Student: The target is a 3-hydroxyacyl-ACP dehydratase from Bacteroidia, with this sequence: MMTLPHTTNGLIPQKHPFVLVDQIISVSDKITICHFTVPENHPLVDNGKLSEGGLVENIAQTAAAGNGYQAKELGMEVPIGFIAGIKKVKIIRLPDVLSILKTIVTQENRVMDYNLIKGEVFLNDELIASCNMKIYCPS

The starting minibinder is: NRFRDREPTREARQRWLDLQAELTREIREVQAEGRPDAEIPPVRPMPPMPDEEYEAMLRAFRR

Computed backbone of the complex, before any changes:
């Protein structure tokens, strides 16, 4: 059993500089929580802020980290998925570099190879972004 | 998955960055138009990967 909090290294297929989550904080039945400190020189940082695409990618990688954690607990290979659709996107505020993000992913349903999730990103306990996302993960 | 252990090529990195810029533009359009239920089409935010793996993933998605 992996002790939490834990680095996301080895839990997601992405490698630097394309990584958008740092730590997995908790994993329960349907909820994954991760943290991410926005690096000063990340490819998705523009004018000192993480972009909208970066926030959506942070949500996707939080979901991937939860799946990776569960795969590791079962002695399985970390799965690879991709975003199949995004709905109800709300970007309230773009975070500055060095901000510490808390991202909560809730798995709402699974249909065949698709995971339907809700993602919410917080900065200083304020919601700054959210969306519903379909993630396709072929078996 | 073997591509996870390789350094991405310049072309693969650029393709990923182009897809991310497209995603940002589409999000901005959806918000500016006030269409929260609009589905943003599949963006391929996979890590940079060789063309063969990328095409295989696209075929699997279309099934």

How does it sit?

Tutor: Every structure and binding outcome here is computed rather than measured. The binder's first helix lies across target Phe18, Leu44 and the helix bearing target Glu52 and Glu57. A loop and short strand follow target Gly81 through Lys88, and the second helix covers target Phe82, Tyr114 and Tyr136. Residues belong to the binder unless marked as the target's.

Student: Would you expect the first trial, Gln31Val with Pro47Leu, to weaken binding?

Tutor: No, comparable binding is expected, so the start remains the working design. Valine gives up the first helix's hydrogen bond to the backbone of target Ile91, while leucine in the loop keeps target Pro13 but loses target Gln14. New packing elsewhere may compensate.

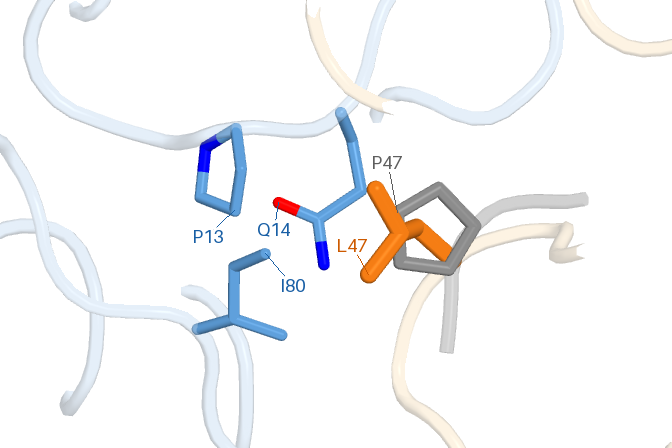
Pro47Leu is shown with the old side chain gray, the new one orange, and target Pro13, Gln14 and Ile80 blue. Throughout, dashed lines are the polar contacts of just the one model drawn; the text goes by what most predictions agree on, which may be fewer bonds.

Student: Is Arg44Ile a change that gains affinity?

Tutor: Yes, predicted affinity improves, and it enters the working design. Arginine has no stable partner at this strand position. Isoleucine rests against target Ile83, and their backbones hydrogen-bond. Its branched, nonpolar side chain probably suits both the extended backbone and that greasy neighbor.

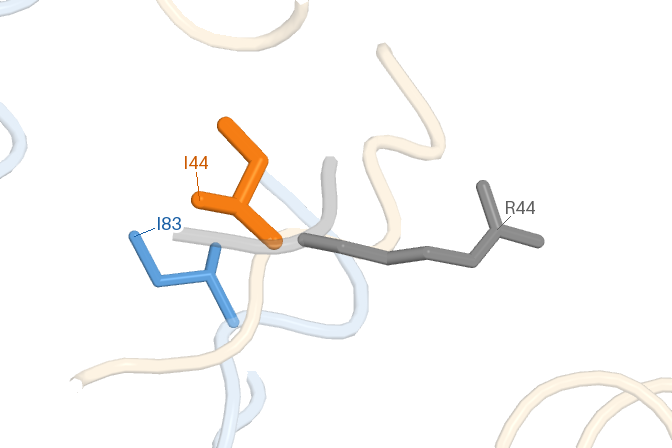
Arg44Ile is shown beside target Ile83.

Student: Which way, if any, would Pro45Arg move binding?

Tutor: Downward, in the prediction. Both residues only graze the target around its Phe82, but with arginine the neighboring backbone bonds from Ile44 to target Ile83 and Met46 to target Gln14 disappear. Proline's rigid ring may hold this stretch in position.

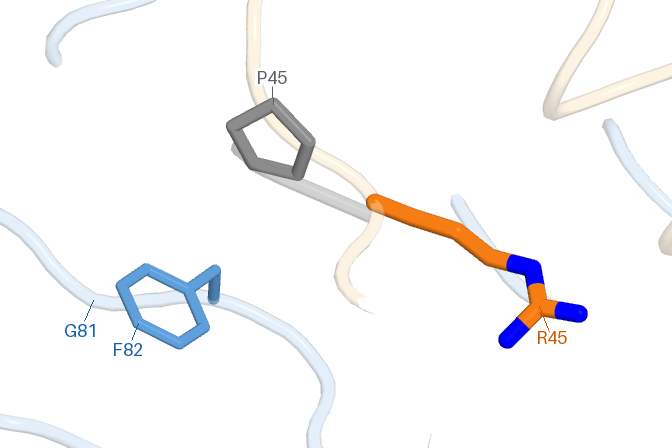
Pro45Arg is shown with target Gly81 and Phe82.

Student: What is your best estimate for Asn1Trp with Ile27Tyr: is predicted binding stronger, weaker or preserved?

Tutor: Much weaker, by this estimate. Tryptophan at the previously unengaged terminus just brushes target Ile80. In the first helix, tyrosine keeps isoleucine's contacts with target Glu52 and Val89 and adds target Gly53, Val56 and Ile86, while Leu23 loses that glycine. Crowding is plausible, though neither change is tested alone.

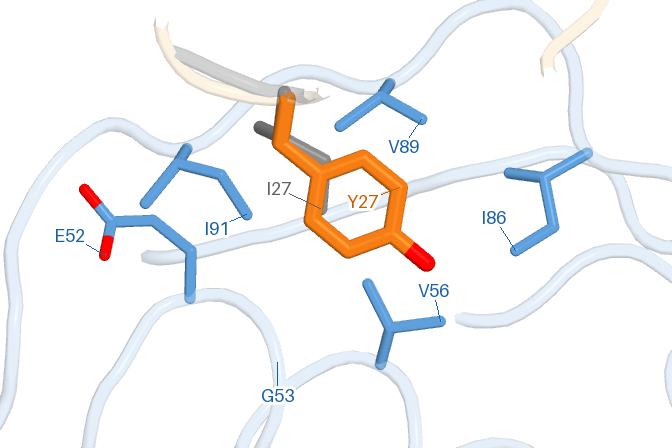
Ile27Tyr is shown among target Glu52, Gly53, Val56, Ile86 and Val89.

Student: Would you anticipate poorer predicted binding from Val43Ala?

Tutor: No, better binding is predicted, and the change is kept. Valine leans on target Phe82, whereas alanine makes a backbone hydrogen bond with target Ile83. The smaller side chain may let the two strands approach closely enough to pair.

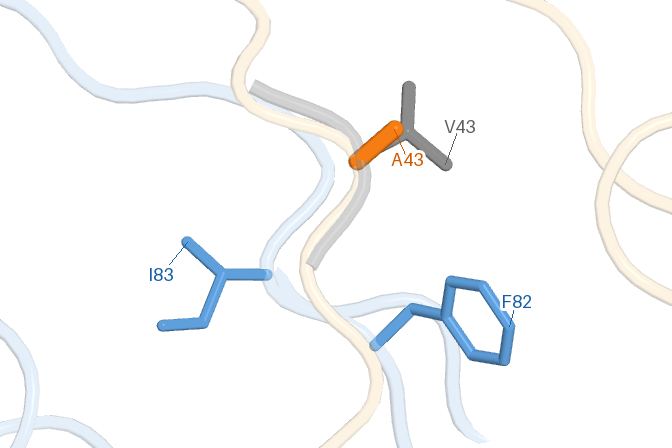
Val43Ala is shown with target Phe82 and Ile83.

Student: Does Trp16Tyr raise affinity?

Tutor: No, it lowers predicted affinity. From the first helix, tryptophan spans target Phe18, Leu44 and Glu57, but tyrosine reaches only the phenylalanine. Gln20 also loses its hydrogen bond to target Glu57. A single ring seems too small for this patch.

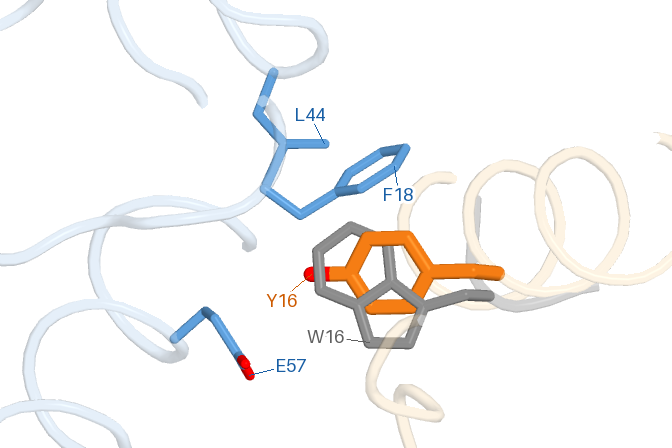
Trp16Tyr is shown with target Phe18, Leu44 and Glu57.

Student: In what direction would Thr24Tyr take binding?

Tutor: Sharply downward, as modelled. Both residues touch target Glu52, but tyrosine lacks threonine's hydrogen bond to the backbone of target Gly53, and Leu23 loses contact with that glycine. A short polar side chain probably fits better where the helices meet.

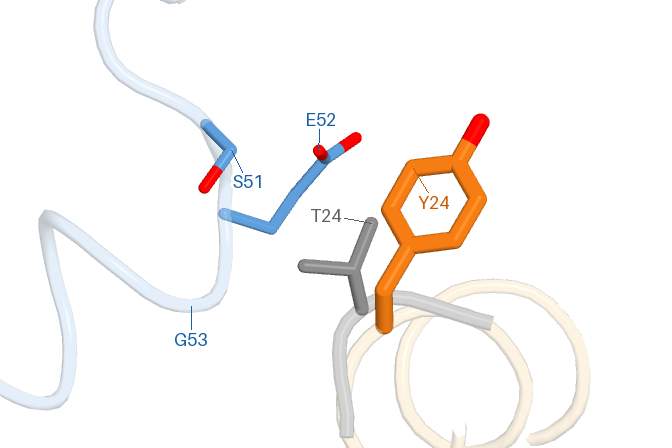
Thr24Tyr is shown against target Ser51, Glu52 and Gly53.

Student: How would you estimate the effect of Arg13Pro with Arg28Lys?

Tutor: Predicted binding weakens greatly. Position 13 still touches target Phe18, but lysine loses arginine's salt bridge to target Glu52, and Arg4 lets go of target Glu77 and Val78. Proline may disturb the first helix, or the missing bridge may matter; this trial cannot separate them.

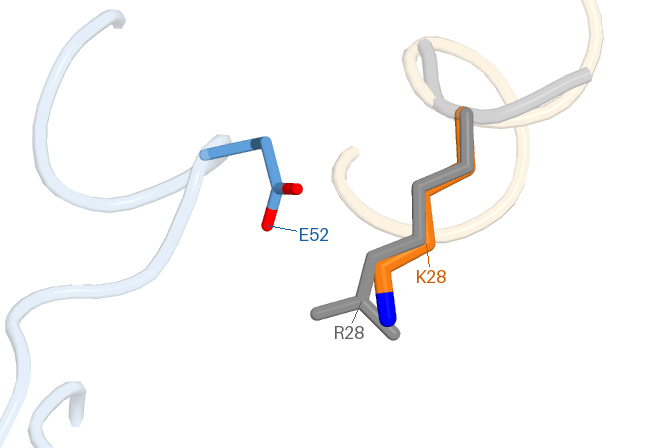
Arg28Lys is shown beside target Glu52.

Student: Should Ile44Asn with Pro45Ala bind less well than the working design?

Tutor: Yes, much weaker binding is predicted. Asparagine gives up isoleucine's packing and backbone bond with target Ile83, and alanine loses the contact that proline now makes with target Phe82. The more polar, flexible strand probably sits less securely.

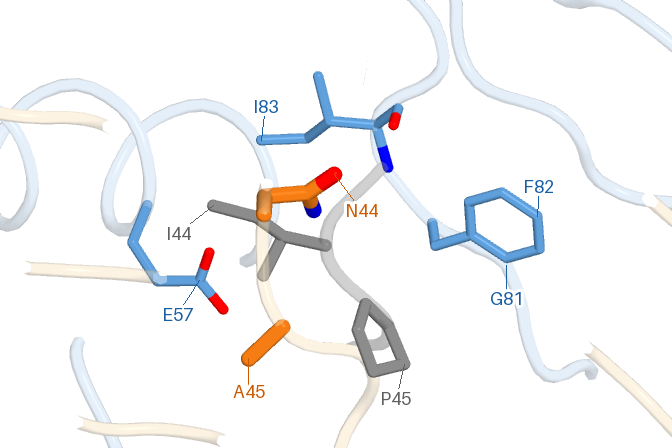
Ile44Asn and Pro45Ala are shown with target Glu57, Gly81, Phe82 and Ile83.

Student: Is Pro45Ala alone a gain in affinity?

Tutor: No, computed affinity falls steeply. Contact with target Phe82 gives way to a glancing touch on target Ile83, and Ile44 loses its backbone bond there. This supports a shaping role for proline, and means the previous loss cannot simply be blamed on asparagine.

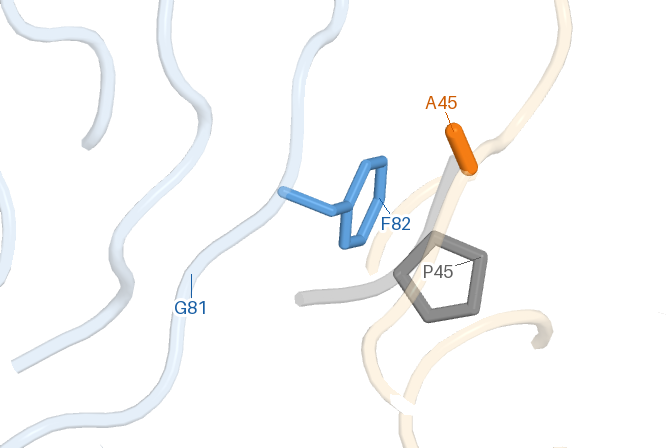
Pro45Ala is shown near target Gly81 and Phe82.

Student: Where would Gln31Leu move binding?

Tutor: It is predicted to stay about level, so the working design keeps glutamine. Leucine still touches target Ile91 without hydrogen-bonding to its backbone. As with the earlier valine, that bond appears dispensable.

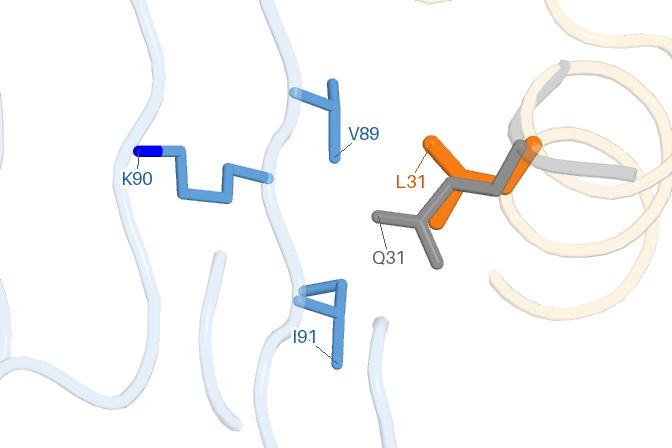
Gln31Leu is shown with target Val89, Lys90 and Ile91.

Student: Would you judge Pro42Ser with Ile44Arg to strengthen, weaken or preserve binding?

Tutor: Weaken it, by the prediction. Serine in the loop adds a hydrogen bond to the backbone of target Ile83 but drops proline's contact with target Gly85. Arginine loses isoleucine's packing and backbone bond with target Ile83. That fits the earlier preference for isoleucine, though serine may contribute.

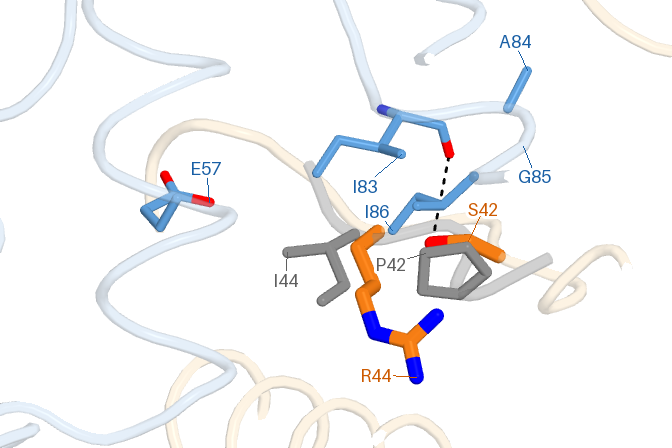
Pro42Ser and Ile44Arg are shown with target Glu57 and Ile83 through Ile86.

Student: Is weaker binding predicted for Ile44Arg with Met46Leu?

Tutor: Yes, far weaker binding is predicted. Arginine keeps the backbone bond with target Ile83 this time, but loses the packing. Leucine trades methionine's contacts with target Ala60 and Ala64 for target Ile83. Both positions retain their backbone bonds, suggesting that those alone are insufficient.

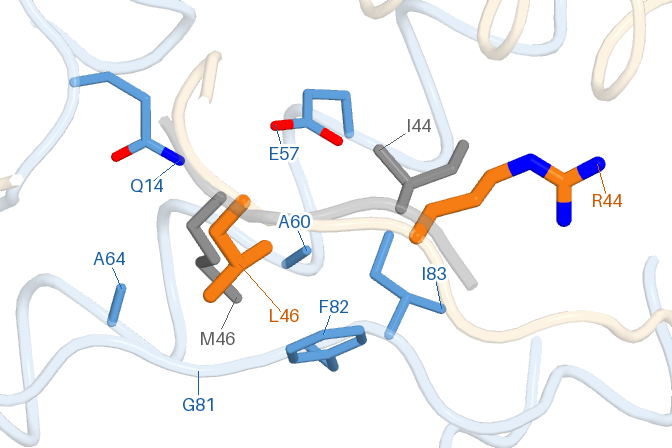
Met46Leu and Ile44Arg are shown with target Gln14, Ala60, Ala64, Gly81 and Ile83.

Student: Does Gln20His with Phe61Met improve affinity?

Tutor: Yes, modelled affinity improves, and both join the working design. Histidine keeps glutamine's contact with target Leu44 and hydrogen bond to target Glu57, adding packing against that glutamate and target Gly53. In the second helix, methionine keeps target Phe82 and Tyr136, and exchanges target Ala84 for target Tyr114, to which its backbone hydrogen-bonds. A polar ring and a flexible chain may each fit more snugly, but the credit cannot be divided.

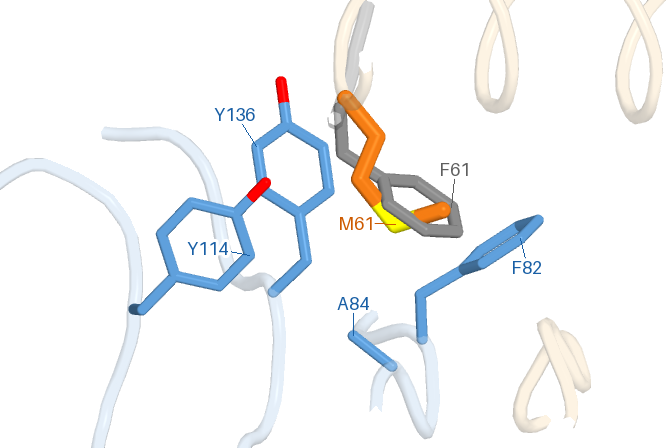
Phe61Met is shown among target Phe82, Ala84, Tyr114 and Tyr136.

Student: Which way does binding go with Ile27Leu and Ile44Leu?

Tutor: Downward, as computed. Both leucines retain the old contacts, and Leu27 adds target Val56, while Met46 shifts from target Ala64 and Ile135 to target Gln61. The contacts do not clearly explain the loss.

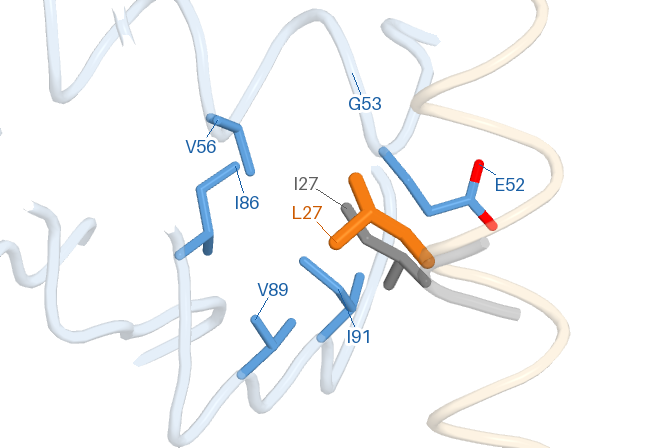
Ile27Leu is shown with target Glu52, Val56 and Val89.

Student: What is your estimate for Pro48Tyr?

Tutor: It greatly weakens predicted binding. Tyrosine keeps this loop's contact with target Phe18 and adds target Lys15, but Arg4 loses its salt bridge to target Glu77 and its bond to the backbone of target Val78. The bulky ring may displace the binder's opening loop.

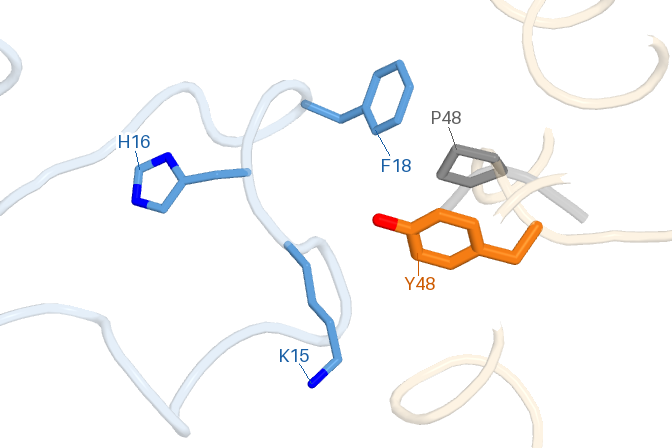
Pro48Tyr is shown beside target Lys15, His16 and Phe18.

Student: Would you expect Ala38Asp with Met46Ser to bind less well?

Tutor: No, better binding is expected, and both loop changes are kept. Position 38 only skims target Ile86 and Lys87 either way. Serine sheds methionine's packing, including target Ala60, Ala64 and Ile135, but keeps the backbone bonds and adds a side-chain hydrogen bond to the backbone of target Gly81. That bond may help, as may aspartate's charge near the target lysine; neither is isolated.

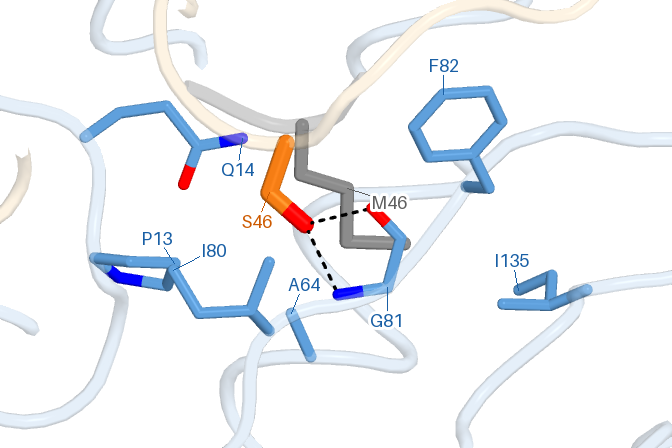
Met46Ser is shown with target Gln14, Ala64, Gly81 and Ile135.

Student: Is Thr24Asn with Val30Phe a gain in affinity?

Tutor: No, predicted affinity drops. Asparagine keeps the bond to target Gly53 and adds one to target Ser51, but loses threonine's packing against target Glu52. Further along the helix, phenylalanine loses valine's faint touch on target Val89. Either change could be responsible, and Asp5 also ends up near the like-charged target Glu77.

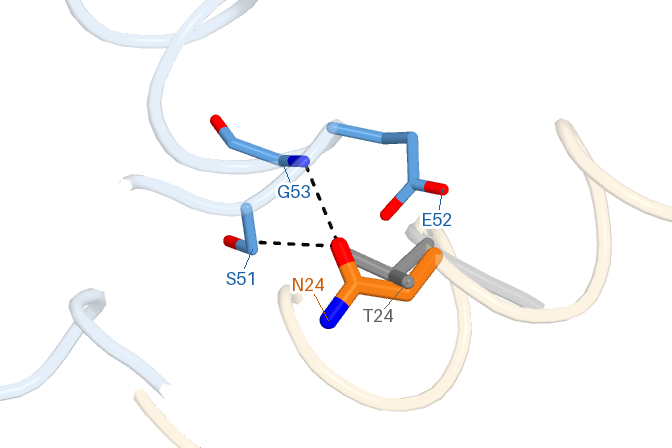
Thr24Asn is shown with target Ser51, Glu52 and Gly53.

Student: Which design comes out best overall?

Tutor: The one carrying Gln20His, Ala38Asp, Val43Ala, Arg44Ile, Met46Ser and Phe61Met. It is predicted to bind far better than the start, with a confidently modelled interface. Its sequence is: NRFRDREPTREARQRWLDLHAELTREIREVQAEGRPDDEIPPAIPSPPMPDEEYEAMLRAMRR

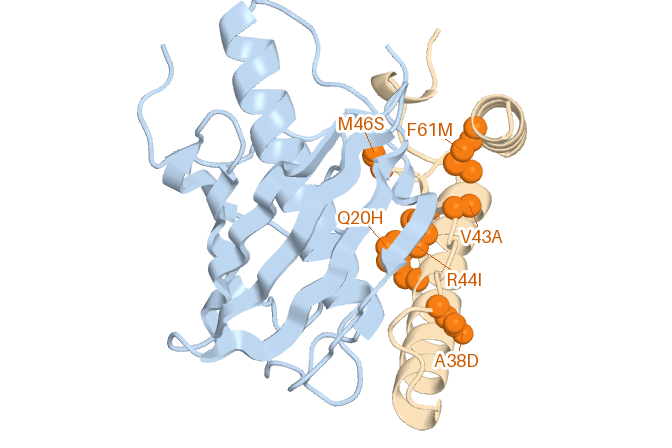
The whole final complex shows the target in pale blue and the binder in pale orange, with side chains that differ from the start as orange spheres.

Student: So what does this target want from a binder?

Tutor: The predictions favor a short strand paired with target Ile83, with small Ala43, branched nonpolar Ile44 and rigid Pro45. Just beyond it, Ser46 hydrogen-bonds to target Gly81, although its benefit is seen only together with Asp38.

Along the first helix, they favor broad Trp16 over target Phe18 and Leu44, a hydrogen-bonding residue at 20 for target Glu57, compact Thr24 by target Gly53, and Ile27 and Arg28 around target Glu52. The second helix covers target Phe82 and Tyr136 with nonpolar side chains, including Met61, favored jointly with His20. Position 31 is tolerant.

They disfavor replacing Pro45, shrinking Trp16, and putting tyrosine at 24 or 48. Paired changes also caution against replacing Ile27, Ile44 or Arg28, or putting proline at 13. Extra contacts from a bulky residue are no sign of better predicted binding when its neighbors lose theirs.